# Working Through a Minibinder for an Acyl-CoA Thioesterase

The target is an acyl-CoA thioesterase from Micromonospora, a member of a family of enzymes that cut the thioester bond of acyl-CoA molecules. The binder is a minibinder of 65 residues.

Target sequence: MTAVRELRWRVEHVDTDAGGVVHFTRYASLLESALLENLDQLGVGVRGLGAEGLELAVRDLRMRYAASARFLDRVRVAVRVERVAGATCEVSGAVHRESDDDTPGELLASGTLVLCVVERATGRAAPLPSSLRRAMWGWKRETGTEGDCDD

Starting binder sequence: SEIELRLFADSPEEARRLMREVREKIRKYARLAAAGDEEGLMAYRYYASLYPYAYRHLLGRFERQ

Predicted structure:
Amino acid sequence: MTAVRELRWRVEHVDTDAGGVVHFTRYASLLESALLENLDQLGVGVRGLGAEGLELAVRDLRMRYAASARFLDRVRVAVRVERVAGATCEVSGAVHRESDDDTPGELLASGTLVLCVVERATGRAAPLPSSLRRAMWGWKRETGTEGDCDD
Amino acid sequence: SEIELRLFADSPEEARRLMREVREKIRKYARLAAAGDEEGLMAYRYYASLYPYAYRHLLGRFERQ
Repeated sequence: MTAVRELRWRVEHVDTDAGGVVHFTRYASLLESALLENLDQLGVGVRGLGAEGLELAVRDLRMRYAASARFLDRVRVAVRVERVAGATCEVSGAVHRESDDDTPGELLASGTLVLCVVERATGRAAPLPSSLRRAMWGWKRETGTEGDCDD
Repeated sequence: SEIELRLFADSPEEARRLMREVREKIRKYARLAAAGDEEGLMAYRYYASLYPYAYRHLLGRFERQ
């Protein structure tokens, strides 16, 4: 039984420009952090892949910026699995300003990460290991099951 | 505005080529920004801010070896 974990983060001064607005690169880092936290919880993060001689790599990044967070804003970062293939998988994510009632607040940024793995010994891309594919499929089903409400 | 980056290469040579493409995008949008294009200014800021991130993914992993 695996739960989707949102990353919660508070904007700090070091993350903002002189006007108090979050640096754009921070949103990409937040999506990556939320992904890695979920993979670690599933046993297929940095340590799990490393035990198989593999490293996770981001092959492609797509980002859309909708609004800016400011100093001391609190945000929620959610990532979901969109697709799992033999050599790559795709996740999407969103950064929302935190709201009081567990619903997403204002959308700040969204993005898509296409992931692959590399063999540490060669630095070359490899097929996704079965452990990662099973974990990502399980995560995808949990997210889809949550969306298929049978209230 | 939407930003797209390819962040993986199989060799340092390909990684340098992809980094050149990022720099070309930055130059393109810098010219649009100088001409007063508001969308160009925003794209310039996005790509310029992401340059170190792209470098880390494309070239940084070869420097660790």

## The site

The binder meets the target along two surfaces. Near its start, a strand (Glu2 to Arg6) lies beside the target strand that runs through Arg59, Asp60, Leu61, Arg62 and Met63. The backbones of binder Ile3 and Leu5 hydrogen-bond with target Met63 and Leu61. The loop that follows brings in Leu7, against target Val58 and Leu61, and Phe8, against target Ala57, Arg59, Val118 and Ala125.

The second surface is the binder's second helix. Its Tyr46, Ser49 and Leu50 meet target Phe24 and Thr25, while Tyr53 packs on target Ala28 and Leu61. Tyr53 and His57 both hydrogen-bond to target Glu32, and farther along, Arg64 forms a salt bridge with target Glu55.

Charge matters here: the target offers acidic Glu32, Glu55 and Asp60, but also basic Arg59, Arg62, Arg64 and Arg124. Everything below is computed: a model predicts each structure, and a score taken from that prediction, not a laboratory measurement, settles each outcome. Each mutant is made from the best design so far and compared with it.

## I3L with R6A

How does the mutant carrying I3L and R6A compare with the starting design in its affinity for the target?

Prediction: it falls far short of the reference, so the starting design stays in place. Both edits are in the binder's first strand. Ile3 hydrogen-bonds through its backbone with target Met63, and Arg6 forms a salt bridge with target Asp60 while sitting close to the like-charged Arg59. Alanine is too short and uncharged to replace that salt bridge. The mutant has no reliably modelled pose, however, so its new contacts cannot be read, and the two edits cannot be judged separately.

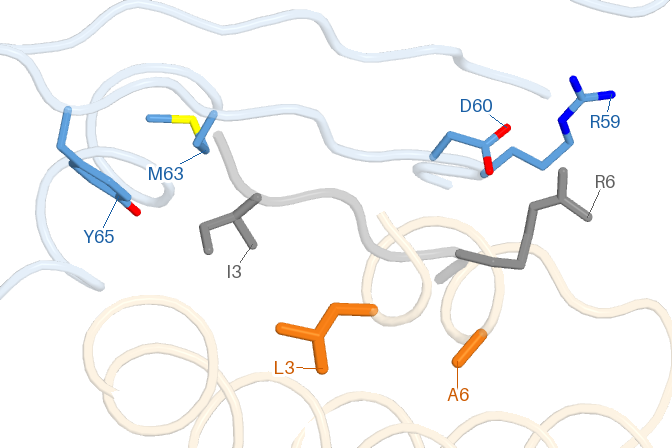
Close-up of R6A and I3L laid onto the earlier design's pose, near target Arg59, Asp60, Met63 and Tyr65; the old side chains are gray, the new ones orange and the target's residues blue. Each close-up shows one of several predicted models, with close polar atoms joined by dashes; the description keeps to bonds found in a majority of the models.

## H57K

Does the H57K mutant show enhanced affinity over the starting design?

Prediction: yes, enhanced. H57K is carried forward as the best design so far. Residue 57 is on the second helix, where histidine hydrogen-bonds to target Glu32. Lysine makes a salt bridge with that same glutamate. The likely reason is charge: lysine is reliably positive, whereas histidine is often neutral. Elsewhere, Ile3 now packs on target Met63, while Arg6 loses its packing on Arg59 and Asp60, and Tyr53 loses Leu61.

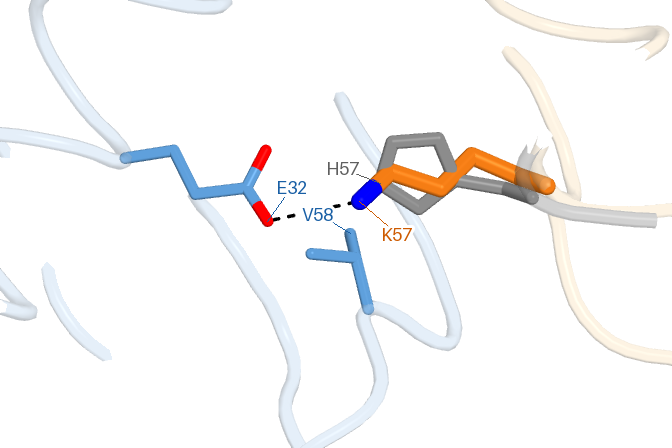
Close-up of H57K near target Glu32 and Val58.

## E4Q with M42F

Would you expect E4Q and M42F together to help this binder engage the target?

Prediction: no, they should hinder engagement strongly. The H57K design remains the reference. Glu4, in the first strand, packs on target Arg62 and pairs with its charge; glutamine keeps the packing but, being neutral, loses the salt bridge. Met42, on the second helix, makes only slight contact with target Phe24, and phenylalanine there packs on both Phe24 and Tyr65. Those added aromatic contacts do not rescue the mutant. The contacts do not show which edit does the damage, or why the drop is so large.

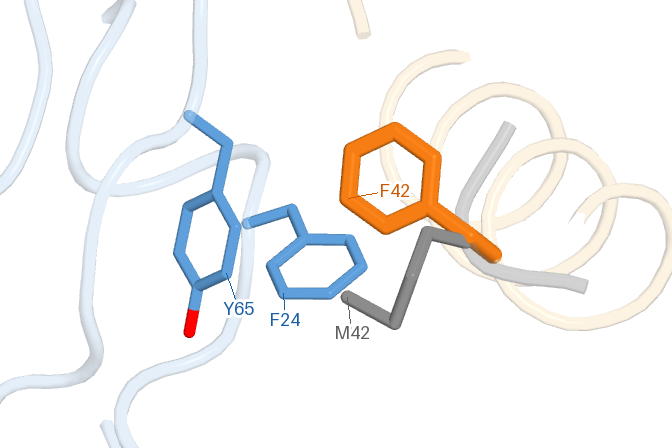
Close-up of M42F near target Phe24 and Tyr65.

## I3M with R45F

Is the mutant with I3M and R45F going to bind the target worse?

Prediction: yes, worse, though this is not among the steepest drops. Neither edit is kept. At position 3 the backbone hydrogen bond with target Met63 survives, but the side chain's packing moves from Met63 to Tyr65. At position 45, on the second helix, arginine and phenylalanine both pack on target Phe24. Glu2 and Arg6 even gain packing on the target. The contacts therefore do not explain the loss, and either edit could be behind it.

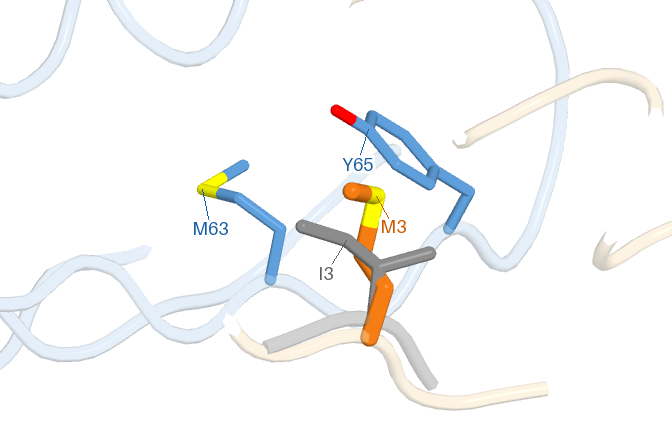
Close-up of I3M near target Met63 and Tyr65.

## I3V with L7Q

How should the mutant with I3V and L7Q be ranked against the best design so far?

Prediction: far below the reference, which is unchanged. I3V is a modest trim, from one branched, oily side chain to a slightly smaller one. L7Q is the greater change in character. Leu7 sits in the loop after the strand, packs on target Val58 and Leu61, and hydrogen-bonds through its backbone with Arg59. Glutamine puts a polar group where an oily one was, which probably suits Val58 and Leu61 less well. With no dependable pose for the mutant, that remains an inference, and I3V may contribute.

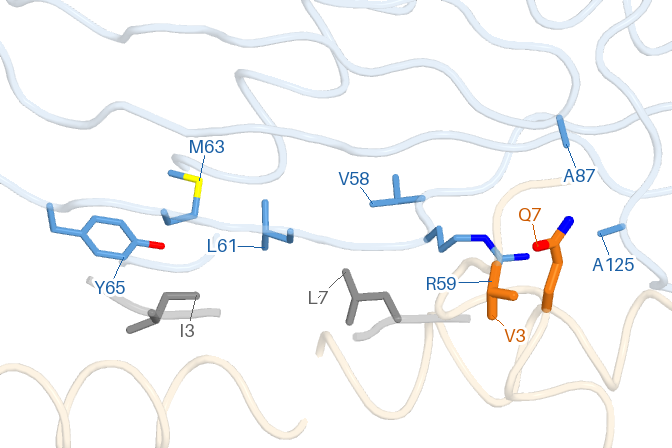
Close-up of L7Q and I3V laid onto the earlier design's pose, near target residues including Val58, Leu61, Met63 and Tyr65.

## E2R with L7K

Could E2R and L7K cost the binder some of its grip on the target?

Prediction: yes, the grip loosens, and by a large amount. The H57K design stands. In it, Glu2 at the start of the first strand forms a salt bridge with target Arg64. Arginine would reverse that charge and set positive against positive. L7K, meanwhile, replaces the oily contact with Val58 and Leu61 with a charged side chain. Either change could plausibly hurt, but the model settles on no clear pose, so the blame cannot be divided.

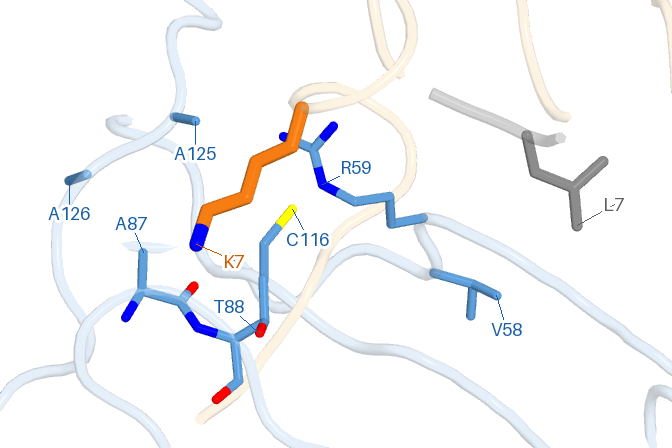
Close-up of L7K laid onto the earlier design's pose, near target residues including Val58, Arg59, Cys116 and Ala125.

## L7D with Y53L

How does the mutant with L7D and Y53L compare with the best design so far in its affinity for the target?

Prediction: it falls far short of the reference, and neither edit is carried forward. L7D places a short, negatively charged side chain where leucine packs on target Val58 and Leu61. On the second helix, Tyr53 hydrogen-bonds to target Glu32, and leucine has no polar group with which to do the same. Both losses are plausible causes. The mutant's own contacts are too uncertain to weigh one against the other.

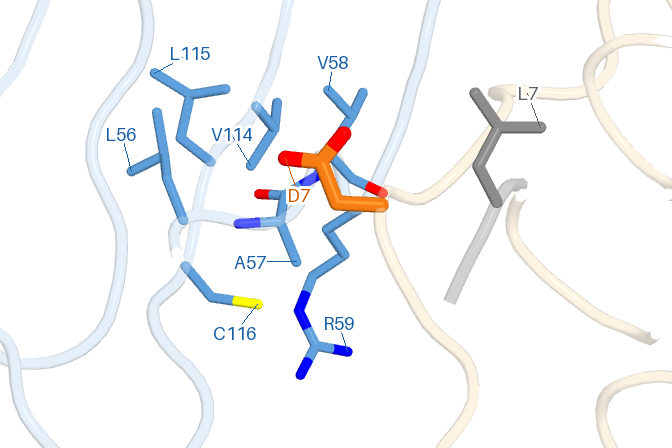
Close-up of L7D laid onto the earlier design's pose, near target residues including Ala57, Val58, Arg59 and Cys116.

## L7E with R45L

Does the mutant with L7E and R45L show enhanced affinity over the best design so far?

Prediction: no, strongly diminished, and the reference holds. Glutamate at position 7 is longer than aspartate but just as charged, so it too is a poor substitute for leucine's oily packing on target Val58 and Leu61. R45L removes a positive side chain that packs on target Phe24. No firm pose emerges, so the polarity argument at position 7 is again an inference, with R45L as a possible partner in the loss.

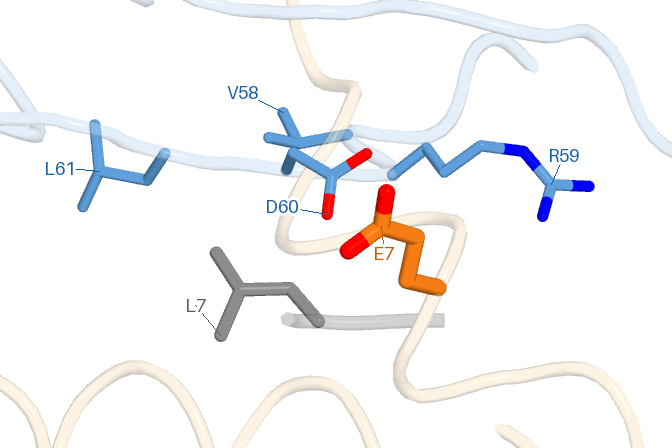
Close-up of L7E laid onto the earlier design's pose, near target Val58, Arg59, Asp60 and Leu61.

## D10E with P12L

Would you expect D10E and P12L to help this binder engage the target?

Prediction: yes, they should help. Both edits join H57K in the best design so far. Asp10, in the loop after the first strand, only grazes target Ala125. Glutamate keeps the negative charge on a longer side chain, and it packs on target Arg124 and hydrogen-bonds to the backbone of Ala125. The extra length is the probable reason for the new contacts. Position 12, at the first helix, has no steady target contact before or after, though its share in the gain cannot be ruled out. Arg6 regains packing on Arg59 and Asp60, while Ile3 loses its packing on Met63.

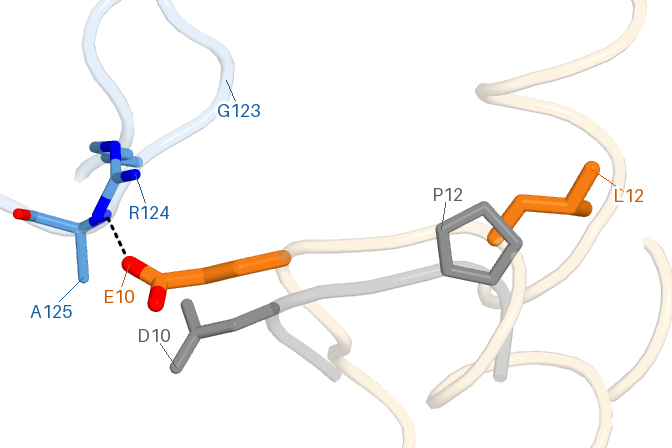
Close-up of D10E and P12L near target Gly123, Arg124 and Ala125.

## I3R

Is the I3R mutant going to bind the target worse?

Prediction: yes, much worse, so isoleucine stays. This edit is made alone, which makes it the clearest test of position 3. The backbone hydrogen bond with target Met63 persists, but the side chain's packing on Tyr65 disappears. Nearby, Arg6 loses its packing on Arg59 and Asp60 as well as its salt bridge with Asp60. A charged side chain is probably a poor replacement for an oily one here, and an intact backbone bond does not make up for it.

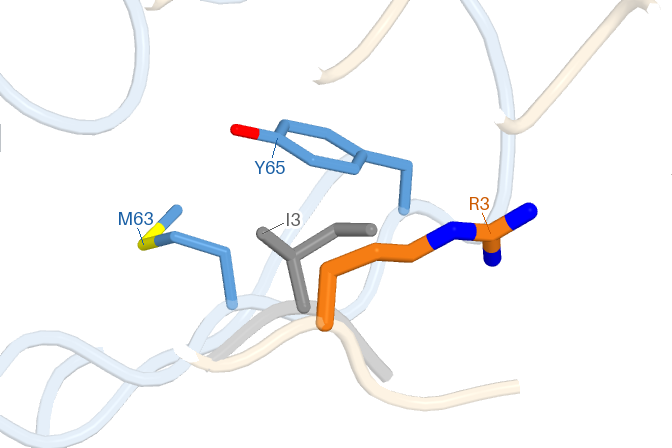
Close-up of I3R near target Met63 and Tyr65.

## E10A with S49R

How should the mutant with E10A and S49R be ranked against the best design so far?

Prediction: far below the reference, which keeps both Glu10 and Ser49. Glu10 packs on target Arg124 and hydrogen-bonds to the backbone of Ala125; alanine is too small and nonpolar to do that work. Ser49, on the second helix, lies lightly against target Phe24 and Thr25, and arginine brings much more bulk, plus a charge, to that spot. Either could be responsible, and the mutant has no pose secure enough to decide.

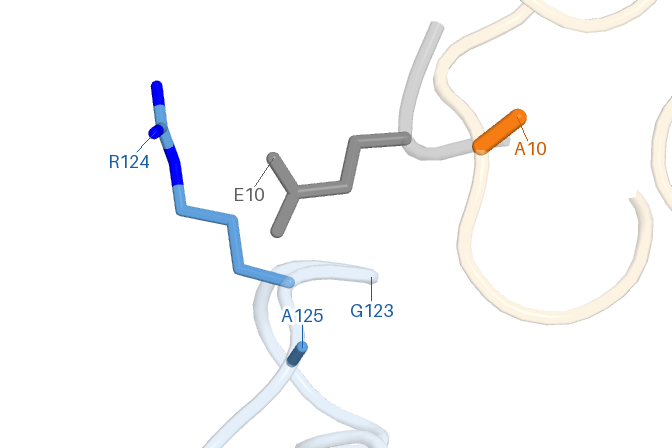
Close-up of E10A laid onto the earlier design's pose, near target Gly123, Arg124 and Ala125.

## E4S

Could E4S cost the binder some of its grip on the target?

Prediction: no, the grip stays about as before. With no gain to bank, glutamate is retained. In the current best design, Glu4 packs on target Arg62 but no longer shows a salt bridge with it. Serine is smaller and only brushes Leu61 and Arg62. The side chain's contact here seems to count for little. This also makes the loss of Glu4 a doubtful explanation for the steep fall of E4Q with M42F, although that pair was made in an earlier design.

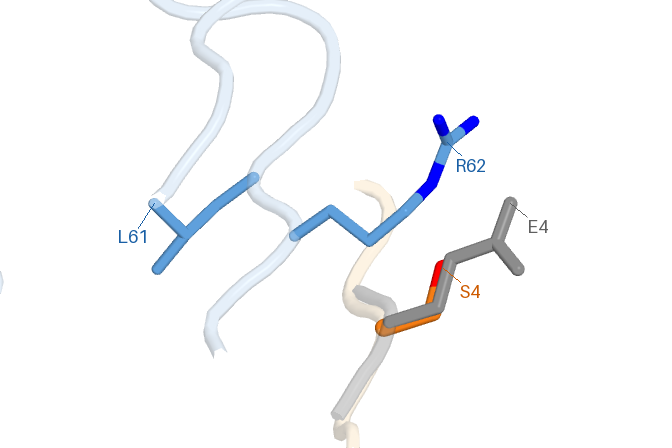
Close-up of E4S near target Leu61 and Arg62.

## L7T with Y53D

How does the mutant with L7T and Y53D compare with the best design so far in its affinity for the target?

Prediction: it falls far short of the reference, which does not change. Threonine is smaller and more polar than the leucine that packs on target Val58 and Leu61. Tyr53 packs on target Ala28 and hydrogen-bonds to Glu32; aspartate would instead bring a negative charge towards that negative glutamate, a likely source of repulsion. The pose is unreliable, and the two edits remain entangled.

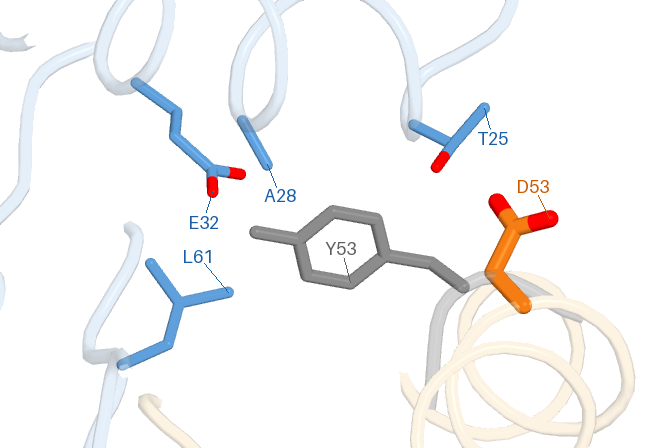
Close-up of Y53D laid onto the earlier design's pose, near target Thr25, Ala28, Glu32 and Leu61.

## R6S

Does the R6S mutant show enhanced affinity over the best design so far?

Prediction: no, comparable. Arginine is kept. Arg6 packs on target Arg59 and Asp60 and forms a salt bridge with Asp60, yet it also sits near the like charge of Arg59. Serine gives up the salt bridge and hydrogen-bonds to Asp60 instead. Perhaps shedding the repulsion from Arg59 offsets the lost attraction. Either way, the salt bridge does not look essential.

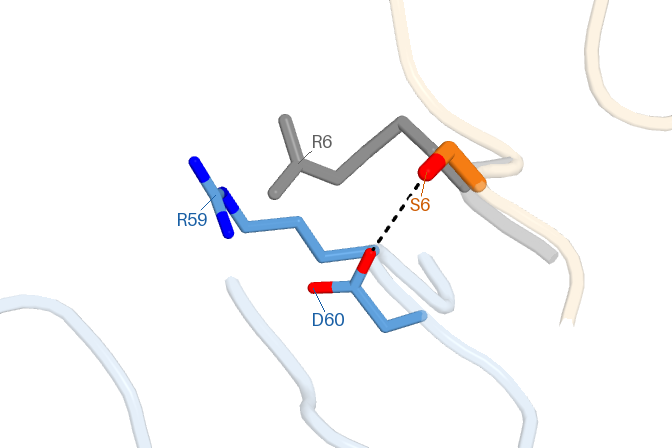
Close-up of R6S near target Arg59 and Asp60.

## R6W with E10Q

Would you expect R6W and E10Q to help this binder engage the target?

Prediction: no, they should hinder engagement strongly, and both are dropped. Since serine is tolerated at position 6, losing the salt bridge with target Asp60 is unlikely to be the whole story; tryptophan's bulk is one possible problem. At position 10, glutamine is nearly the size of glutamate but lacks the negative charge that suits target Arg124. The model gives no confident arrangement, so the cause stays open.

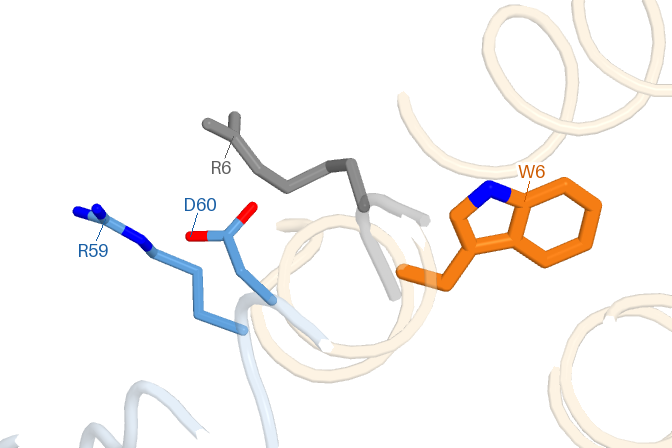
Close-up of R6W laid onto the earlier design's pose, near target Arg59 and Asp60.

## Y46M with L59F

Is the mutant with Y46M and L59F going to bind the target worse?

Prediction: no, better, and both edits are carried forward. On the second helix, Tyr46 packs on target Phe24 and Tyr65, whereas methionine packs on Phe24 alone. Other residues add contacts: Met42 now reaches Tyr65, Ser49 hydrogen-bonds to the backbone of Phe24, and Ile3 packs on Met63. Methionine's flexible, unbranched side chain may let its neighbours settle closer, but that is only an inference. Residue 59 has no steady target contact in either form, and its part in the gain is unknown.

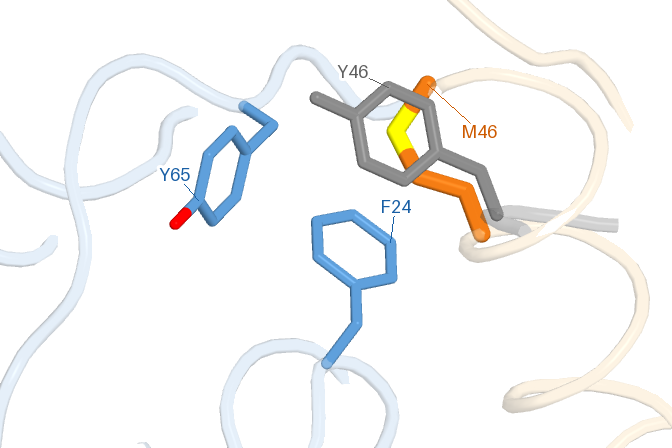
Close-up of Y46M near target Phe24 and Tyr65.

## The overall best

The last mutant is the best design overall. It carries H57K, D10E, P12L, Y46M and L59F, and is predicted to bind far better than the starting design, with a confidently modelled interface.

Final binder sequence: SEIELRLFAESLEEARRLMREVREKIRKYARLAAAGDEEGLMAYRMYASLYPYAYRKLFGRFERQ

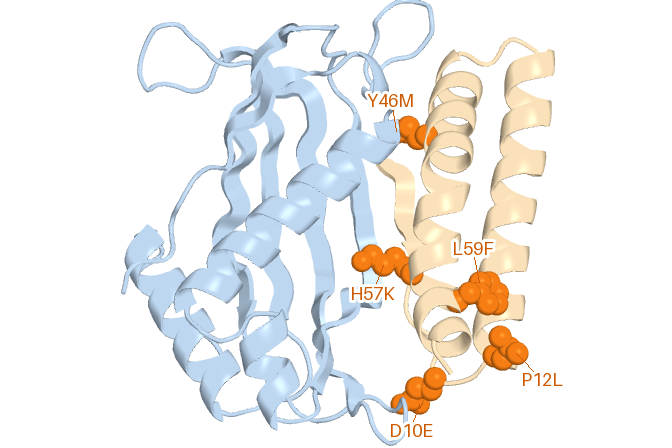
The whole final complex, with the target in pale blue, the binder in pale orange and the side chains that differ from the start as orange spheres.

## What this target wants from a binder

The predictions favor an oily strand and loop edge. Position 3 does best with isoleucine against target Met63 and Tyr65: arginine alone is far worse, while leucine, methionine and valine all lose in company with other edits. Position 7 favors leucine against Val58 and Leu61. Five polar or charged replacements all fare far worse, though each came with a second edit. Leu5 and Phe8 also contribute contacts, but neither was varied.

On the second helix, the predictions favor a positive side chain at position 57 to meet target Glu32; lysine's advantage over histidine is shown by a single edit. Tyrosine at 53 is worth keeping for Ala28 and Glu32, though its replacements were tested only alongside changes at position 7. Methionine at 46, small serine at 49 and leucine at 50 suit the surface around Phe24 and Thr25, with the credit for methionine shared with L59F.

In the loop, position 10 calls for a side chain that is both long and negative, to reach Arg124 and the backbone of Ala125. Aspartate, alanine and glutamine all rank lower, but always with another edit involved. Positions 4 and 6 are more forgiving, since serine is tolerated at each, though tryptophan or alanine at 6 appears in mutants that fail badly.

What to avoid, then, is polarity at positions 3 and 7, and probably negative charge near Glu32 or positive charge near Arg64. A new contact is no guarantee either: M42F gains two aromatic partners in a mutant that is still predicted to be far worse.